# Substitutions in an antibody Fv modelled against an ABM domain-containing protein

Target, an ABM domain-containing protein from Erwiniaceae: MLMVVVKMKVSSADYARFKPLLVDNAAASLMEEGCFCFDIGELQEASPGSHAFLLYEVYQDREAFERHLTSAHFLSFDRQTAAMLQHKAIAFYQQIGK

Starting Fv, numbered sequentially along each chain: VH: EVQLQQSGPELVKPGASVKMSCKASGYTSPWARMHWVKQKPGQGLEWIGYIMPAGNLIKYNEKFKGKATLTSDKSSSTAYMELSSLTSEDSAVYYCARWLYDVYWGQGTLVTVSA VL: DIVMTQSPATLSVTPGDRVSLSCRASQSIENRLHWYRQKSHESPRLLIKYATELDSGIPSRFSGSGSGSDFTLSINSVEPEDVGVYYCQNIYSGPFTFGSGTKLEIK

Predicted structure:
């Protein structure tokens, strides 16, 4: 299985718009046949003027992740939020245990 | 607006290697993948592979494993493809392309392998 | 690998004709199909994305239909500038294969 860890930051000005978009994308992503996990967390002790998020995603394989990237819900999320991101980091892991 | 600018044409000898570049300008999504496509003169389009610079995720068409090597430099928004052990079969136009929601193609890099 | 089969290989038409180009995938790819036109010495130009969505700036005489494994590009009334090679592409999963192309010619 492919594990994807995403870290993102947005400004307080974007926060109110960003958070519902992220929650909606997570819910829709869990409906994908090959998406097994899409957990989202918000950093509890945020820096002034900034809000940080952690995404933990698990896909059946690389092909399932490739299909996720062309899903309507992901494309909508990406188009609406890409300009809001102050910071982003993506890391990929091969699952070796539960 | 995203634009993809590829490096200029290459004339190379059999057995050599060539490394070409594709620079993305304009805003790009962190999930953007840079794809590479081969087109021999008068022939169709053949997918080589992609690189996602964020996280350095790479996938090759099995036909091109060992022939093509994909790399990127995130600081310059530039993707690279190196072709090794060149033969006349490698003479082609090579495109970089990005197809997420919007689709962008570079202008192509002509590689000519000549003795 | 997902094989994309295009037909016909060549289509010779008179301006004003209605034409249909076929593309068939070897398995279901849902709506994850793009159509391109390529003119001589140019990069491919996207016409239709996700099987049915007309790209910005493409004339309304172009349309796409189908889903799953059978797809059609239609040109309502062919114009001389429509000459070129038309490709379909799988964007469902890698390898992101192309069809072999349909060459559109004017008689």
């Amino acid at each position: 299985m492919l594990m994807v860890v995403v870290k993102m930051k947005v400004s307080s000005a974007d926060y109110a718009r960003f958070k519902p978009l992220l929650v909606d994308n997570a819910a829709a992503s869990l409906m994908e046949e090959g998406c097994f996990c899409f957990d989202i967390g918000e950093l509890q002790e945020a820096s002034p003027g900034s809000h940080a998020f952690l995404l933990y995603e698990v896909y059946q394989d690389r092909e399932a992740f490739e299909r996720h990237l062309t899903s309507a819900h992901f494309l909508s999320f990406d188009r609406q939020t890409a300009a809001m991101l102050q910071h982003k980091a993506i890391a990929f892991y091969q699952q070796i245990g539960k | 607006e995203v634009q993809l600018q590829q490096s200029g044409p290459e004339l190379v000898k059999p057995g050599a290697s060539v490394k070409m570049s594709c620079k993305a300008s304009g805003y790009t999504s962190p999930w953007a993948r840079m794809h590479w496509v081969k087109q021999k003169p008068g022939q169709g389009l053949e997918w080589i592979g992609y690189i996602m610079p964020a996280g350095n995720l790479i996938k090759y068409n099995e036909k091109f494993k060992g022939k093509a090597t994909l790399t990127s430099d995130k600081s310059s928004s530039t993707a690279y493809m190196e072709l090794s052990s060149l033969t006349s079969e490698d003479s082609a136009v090579y495109y970089c392309a990005r197809w997420l929601y919007d689709v962008y193609w570079g202008q192509g890099t002509l590689v000519t392998v000549s003795a | 690998d997902i094989v994309m089969t295009q037909s016909p290989a060549t289509l010779s038409v008179t301006p004003g004709d209605r034409v249909s180009l076929s593309c068939r995938a070897s398995q279901s790819i849902e709506n994850r199909l793009h159509w391109y036109r390529q003119k001589s010495h140019e990069s491919p130009r996207l016409l239709i994305k996700y099987a049915t969505e007309l790209d910005s700036g493409i004339p309304s005489r172009f349309s796409g239909s189908g889903s799953g494994s059978d797809f059609t590009l239609s040109i309502n009334s062919v114009e001389p500038e429509d000459v070129g090679v038309y490709y379909c592409q799988n964007i469902y999963s890698g390898p992101f294969t192309f069809g072999s192309g349909t060459k559109l010619e004017i008689k």

All structures and binding effects described here were computed, not measured.

## Variant 1

VH A32→D with VL Y92→L was computed to bind more tightly than the starting design and became the reference. VL L92, in CDR-L3, packed against target R67 as the tyrosine had, suggesting that an aromatic ring was unnecessary there. VH 32 made no stable target contact in either form, so the contacts did not explain the gain.

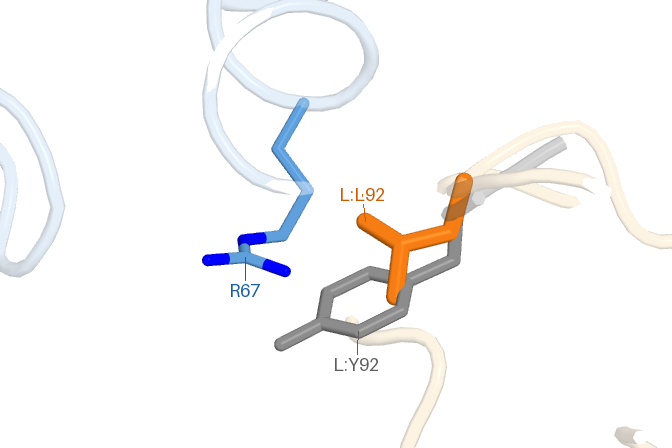
VL Y92→L beside target R67, with the old side chain gray, the new one orange and target residues blue. Each close-up shows one of several predicted models, with close polar atoms joined by dashes; the text counts only contacts that most of the models share.

## Variant 2

Predicted affinity after VH L57→R and L100→F was greatly reduced. The variant could not be placed reliably on the target. In the reference, VH L57 (CDR-H2) lay against target R62, F65 and F92, and VH L100 (CDR-H3) against target L69 and L75. A positive charge beside R62 and a bulkier ring at VH 100 were both plausible liabilities.

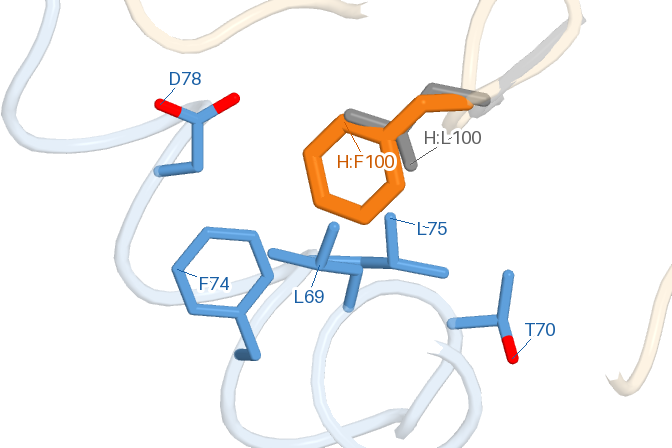
VH L100→F, overlaid on the earlier pose, with target L69, T70, F74, L75 and D78.

## Variant 3

Modelled affinity after VH Y50→W and VL I91→V stood far below that of the reference. VH Y50 (CDR-H2) had hydrogen-bonded to target R62 and E66, whereas tryptophan kept only E66, perhaps because its ring nitrogen can donate a hydrogen bond but not accept one. VL 91 only grazed target T70 in either form. Elsewhere, VH K59 lost its salt bridge to target E63, and new contacts between VH Y101 and target D78 apparently did not compensate.

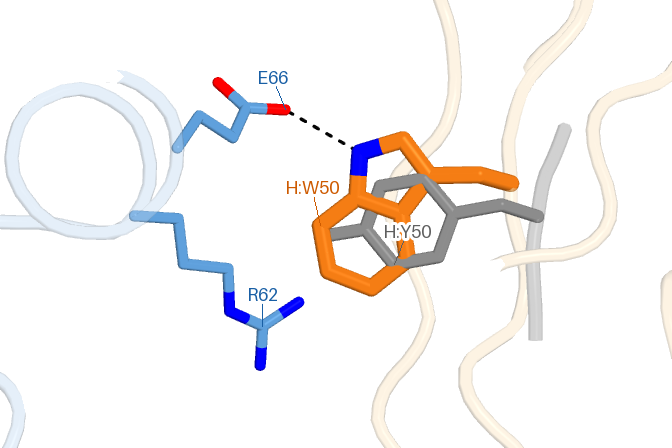
VH Y50→W with target R62 and E66.

## Variant 4

Much weaker binding was computed for VH Y50→L with VL S93→R and G94→P. No dependable binding geometry emerged. Leucine lacked the tyrosine's hydroxyl, and proline removed the amide hydrogen at VL 94, whose backbone had bonded to target E66. VL S93 had rested against target E63, but the effect of arginine there could not be separated.

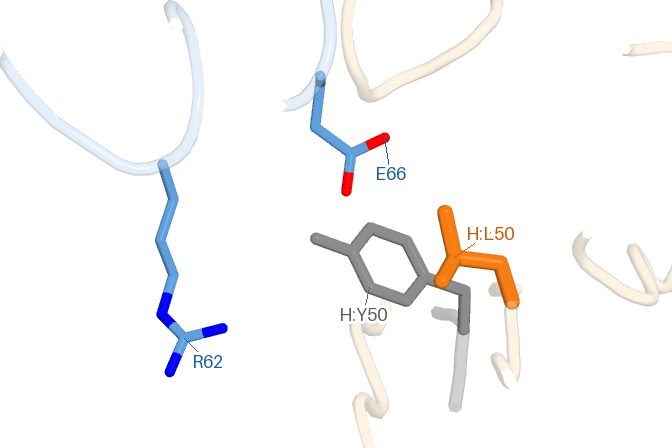
VH Y50→L with target R62 and E66.

## Variant 5

Predicted affinity after VH T28→L, L57→M and D102→E was essentially unchanged, and the reference was retained. VH M57 still packed against target R62 and F92, exchanging F65 for L2, which suggested that this patch tolerated another flexible hydrophobic side chain. VH 28 and 102 had no persistent target contacts before or after.

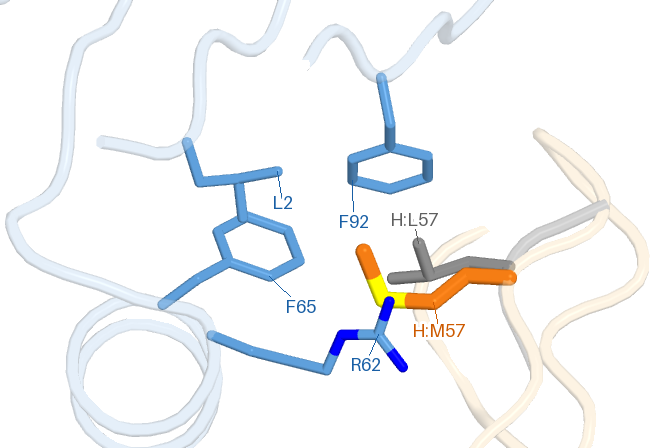
VH L57→M with target L2, R62, F65 and F92.

## Variant 6

Modelled affinity after VH R33→P and Y50→F stood far below that of the reference. The complex was too uncertain for contacts to be assigned. Phenylalanine kept the ring but lacked the hydroxyl needed to link target R62 and E66. Proline replaced an arginine that had packed against target L69, and may also have distorted CDR-H1.

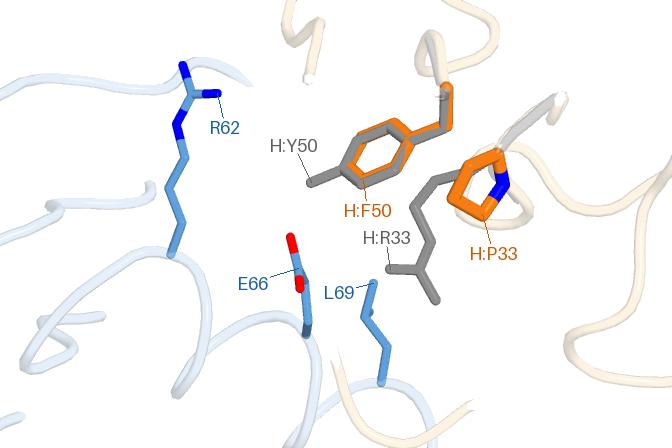
VH Y50→F and R33→P with target R62, E66 and L69.

## Variant 7

For VH G55→S and L100→E with VL I91→P, computed binding was much weaker. The variant had no well-defined position on the target. Glutamate put a charge where leucine had met hydrophobic target L69 and L75, a likely penalty. VH G55 and VL I91 had scarcely reached the target, although replacing a glycine or adding a proline could have reshaped their loops.

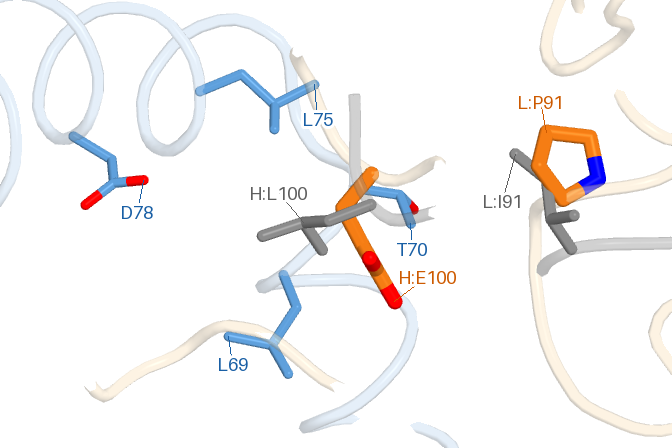
VH L100→E and VL I91→P with target L69, T70, L75 and D78.

## Variant 8

Predicted affinity after VH Y27→E and Y50→Q fell sharply. Again, no reliable complex was obtained. VH Y27 had packed against target A82, a nonpolar contact poorly suited to glutamate. Glutamine at VH 50 could in principle form hydrogen bonds, but lacked the tyrosine's reach and flat packing surface.

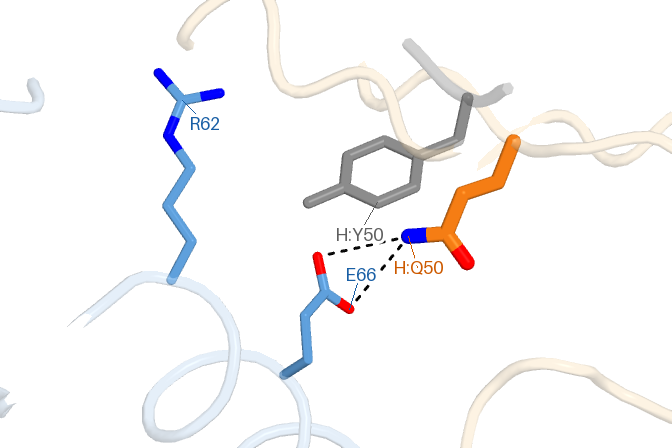
VH Y50→Q with target R62 and E66.

## Variant 9

Modelled affinity after VH Y50→R and VL S93→N stood far below that of the reference. The binding orientation was unresolved. Arginine might have paired with target E66 but would also have faced positively charged R62. The effect of asparagine near target E63 was unknown. Every replacement of VH Y50 had accompanied a large predicted loss, implicating the tyrosine, although none was made alone.

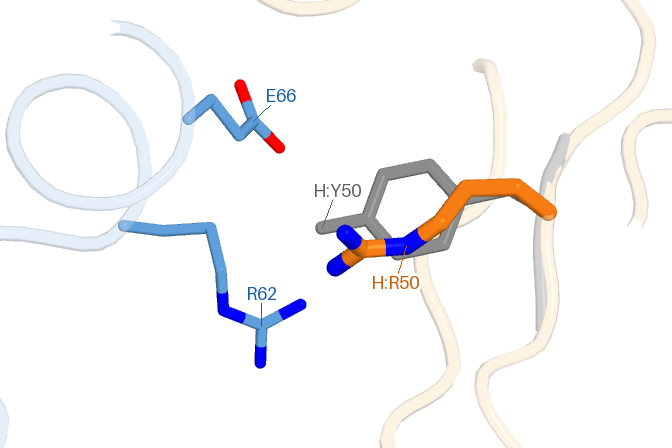
VH Y50→R, overlaid on the earlier pose, with target R62 and E66.

## Variant 10

Tighter binding was computed for VH P30→T with VL S93→V, and both were carried into the new reference. Where proline had only packed against target K88, threonine formed a hydrogen bond. Valine kept the serine's contact with target E63 and added R67, probably through its larger nonpolar surface. VH Y101 gained contacts with target D78, while VH K59 lost its salt bridge to target E63. Either substitution could have supplied the gain.

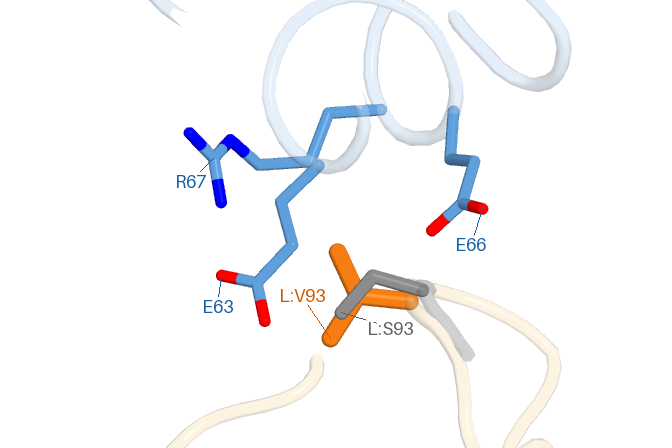
VL S93→V with target E63, E66 and R67.

## Variant 11

Predicted affinity after VH S29→G, W31→Y and R33→M improved, making this variant the reference. All three lay in CDR-H1. Tyrosine kept the tryptophan's packing against target F65, L69, F74 and I90, and contacted K88 instead of V6. Glycine gave up the serine's hydrogen bond to target D78, and methionine only brushed target L69, against which arginine had packed. A better-fitting ring or removal of a charge beside this hydrophobic patch may have helped, but the contacts alone did not account for the gain.

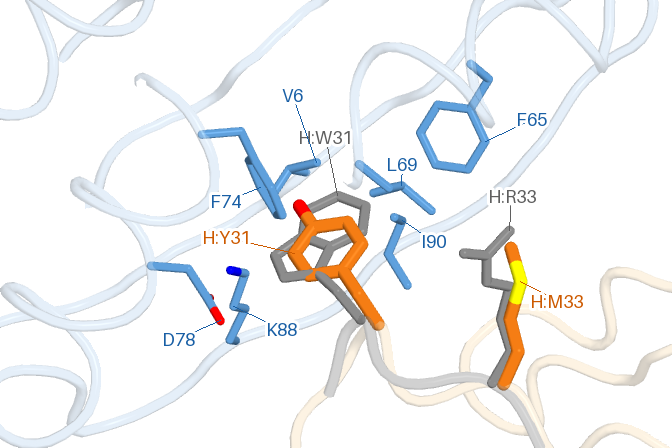
VH W31→Y and R33→M with target V6, F65, L69, F74, D78, K88 and I90.

## Variant 12

Modelled affinity after VH T30→Y and L57→W stood far below that of the reference. Both larger residues added contacts. VH Y30 kept the packing against target K88, which was by then the threonine's only contact, and also packed against I90 and bonded to its backbone. VH W57 added target L2. However, VH Y50 lost its bond to target R62, VH M52 left target F65, and VL F96 left target E66. The added bulk may have displaced these neighbouring interactions.

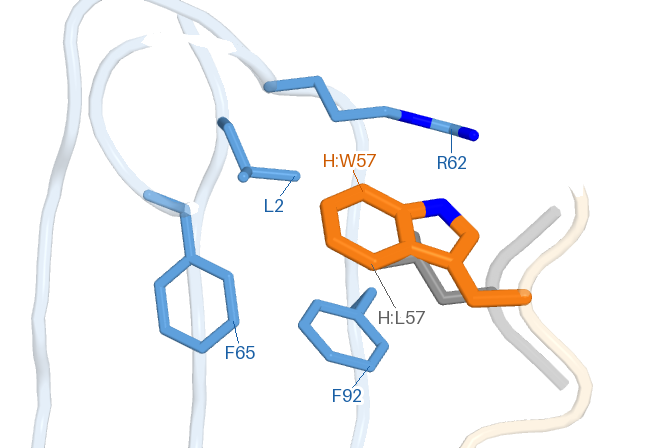
VH L57→W with target L2, R62, F65 and F92.

## Variant 13

Much weaker binding was computed for VH M33→F and I58→V with VL Y50→S. Phenylalanine packed against target L69, and VH 58 kept its backbone hydrogen bond to target R62, as expected of a main-chain interaction. Serine lost the faint contacts of VL Y50 (CDR-L2) with target T70 and L75, while VL R32 lost its bond to the backbone of target R67. These modest changes did not fully explain so large a decline.

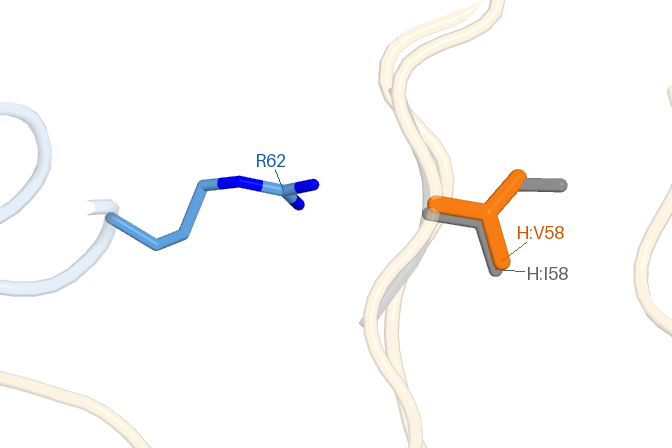
VH I58→V with target R62.

## Variant 14

Predicted affinity after VH G29→S and VL F96→Y was about the same, and neither was adopted. Serine restored the hydrogen bond to target D78, but VL Y96 made only marginal contact with target E66, against which phenylalanine had packed. VH Y31 also lost target F65. The gain and losses may have cancelled.

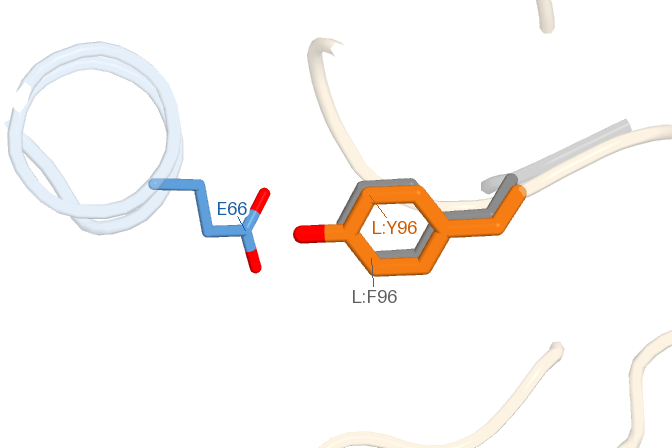
VL F96→Y with target E66.

## Variant 15

Modelled affinity after VH Y31→W and VL V93→S stood below that of the reference. Both restored starting residues. Serine lost target R67, although VH K59 regained its salt bridge to target E63. Tryptophan made no lasting target contact, despite having occupied the hydrophobic patch earlier, so its fit probably depended on the surrounding loop residues.

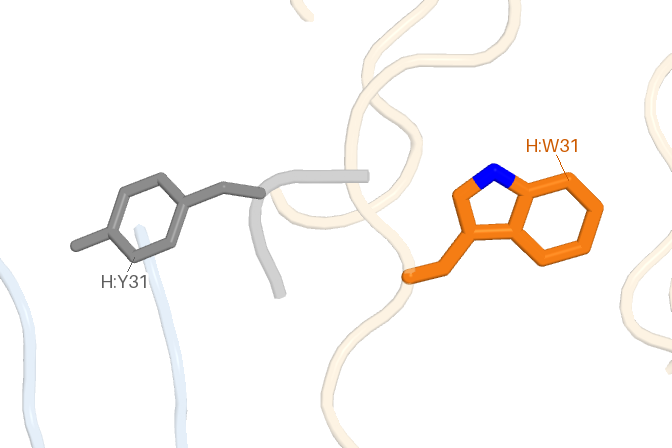
VH Y31→W, with the old binder overlaid on the new pose and no target residue close enough to draw.

## Variant 16

Weaker binding was computed for VH L100→F with VL Y50→R. Phenylalanine kept target L69 but exchanged L75 for the more polar T70, suggesting a poorer fit than leucine. VL R50 retained only a glancing contact with target L75. The predicted loss was milder than in variant 2, which shared VH L100→F, although the backgrounds differed.

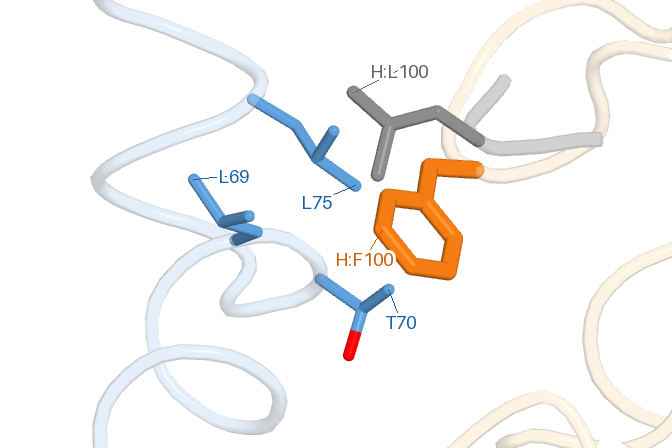
VH L100→F with target L69, T70 and L75.

## Variant 17

Predicted affinity after VH Y31→V and VL R32→H was reduced. Valine reached target L69 and F74 but not F65, K88 or I90, probably being too small to span the patch. Histidine, in CDR-L1, preserved the arginine's packing and hydrogen bonds with target T70 but lost the bond to the R67 backbone. New contacts from VH T30 to target D78, A82 and L85 apparently did not offset these losses.

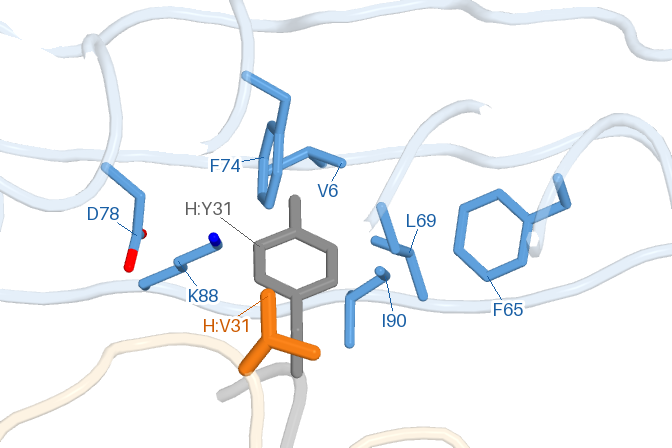
VH Y31→V with target V6, F65, L69, F74, D78, K88 and I90.

## Variant 18

Modelled affinity after VH T30→I and Y31→E stood below that of the reference. Isoleucine packed against target K88 as threonine had. Glutamate formed a salt bridge with K88 and kept F74 and I90, but lost F65 and L69. The ion pair seemed a poor exchange for aromatic packing in a largely hydrophobic site.

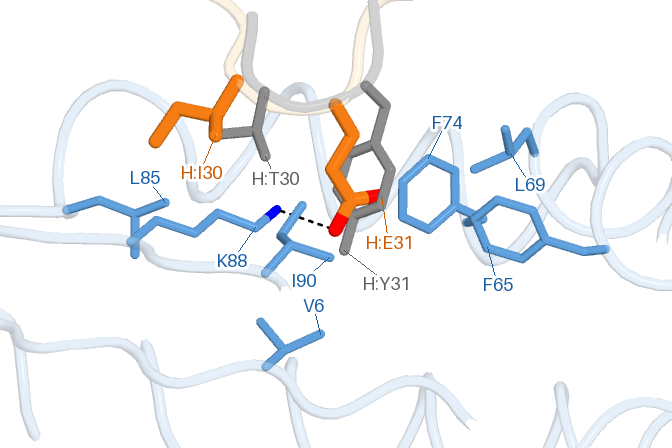
VH Y31→E and T30→I with target V6, F65, L69, F74, L85, K88 and I90.

## Final design and target preferences

Variant 11 was the best overall, with a confidently modelled interface and far stronger predicted binding than the starting design. It carried VH S29→G, P30→T, W31→Y, A32→D and R33→M, with VL Y92→L and S93→V.

Final sequence: VH: EVQLQQSGPELVKPGASVKMSCKASGYTGTYDMMHWVKQKPGQGLEWIGYIMPAGNLIKYNEKFKGKATLTSDKSSSTAYMELSSLTSEDSAVYYCARWLYDVYWGQGTLVTVSA VL: DIVMTQSPATLSVTPGDRVSLSCRASQSIENRLHWYRQKSHESPRLLIKYATELDSGIPSRFSGSGSGSDFTLSINSVEPEDVGVYYCQNILVGPFTFGSGTKLEIK

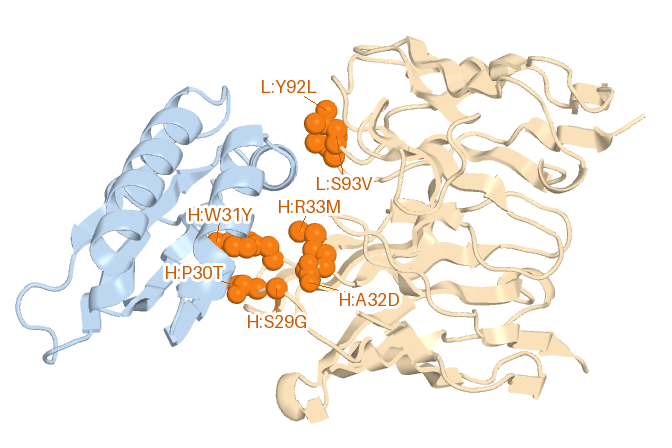
The final complex, with the target pale blue, the binder pale orange and side chains differing from the start as orange spheres.

Because substitutions were always combined, individual preferences remained inferences. On the hydrophobic target surface, the predictions favored tyrosine at VH 31 across F65, L69, F74 and I90, leucine at VH 100 against L69 and L75, and leucine or methionine at VH 57 against R62 and F92. VH M52 and Y101 completed this packing, with threonine at VH 30 beside target K88.

On the polar surface, they favored tyrosine at VH 50 linking target R62 and E66, supported by the VH K59 salt bridge and backbone bonds from VH I58 and VL G94. They also favored arginine at VL 32 for target T70 and the R67 backbone, and compact aliphatic residues at VL 92 and 93 against target R67 and E63.

The predictions disfavored replacing VH Y50, placing charges at VH 31, 57 or 100, and introducing large rings at VH 30, 57 or 100, even where these made new contacts.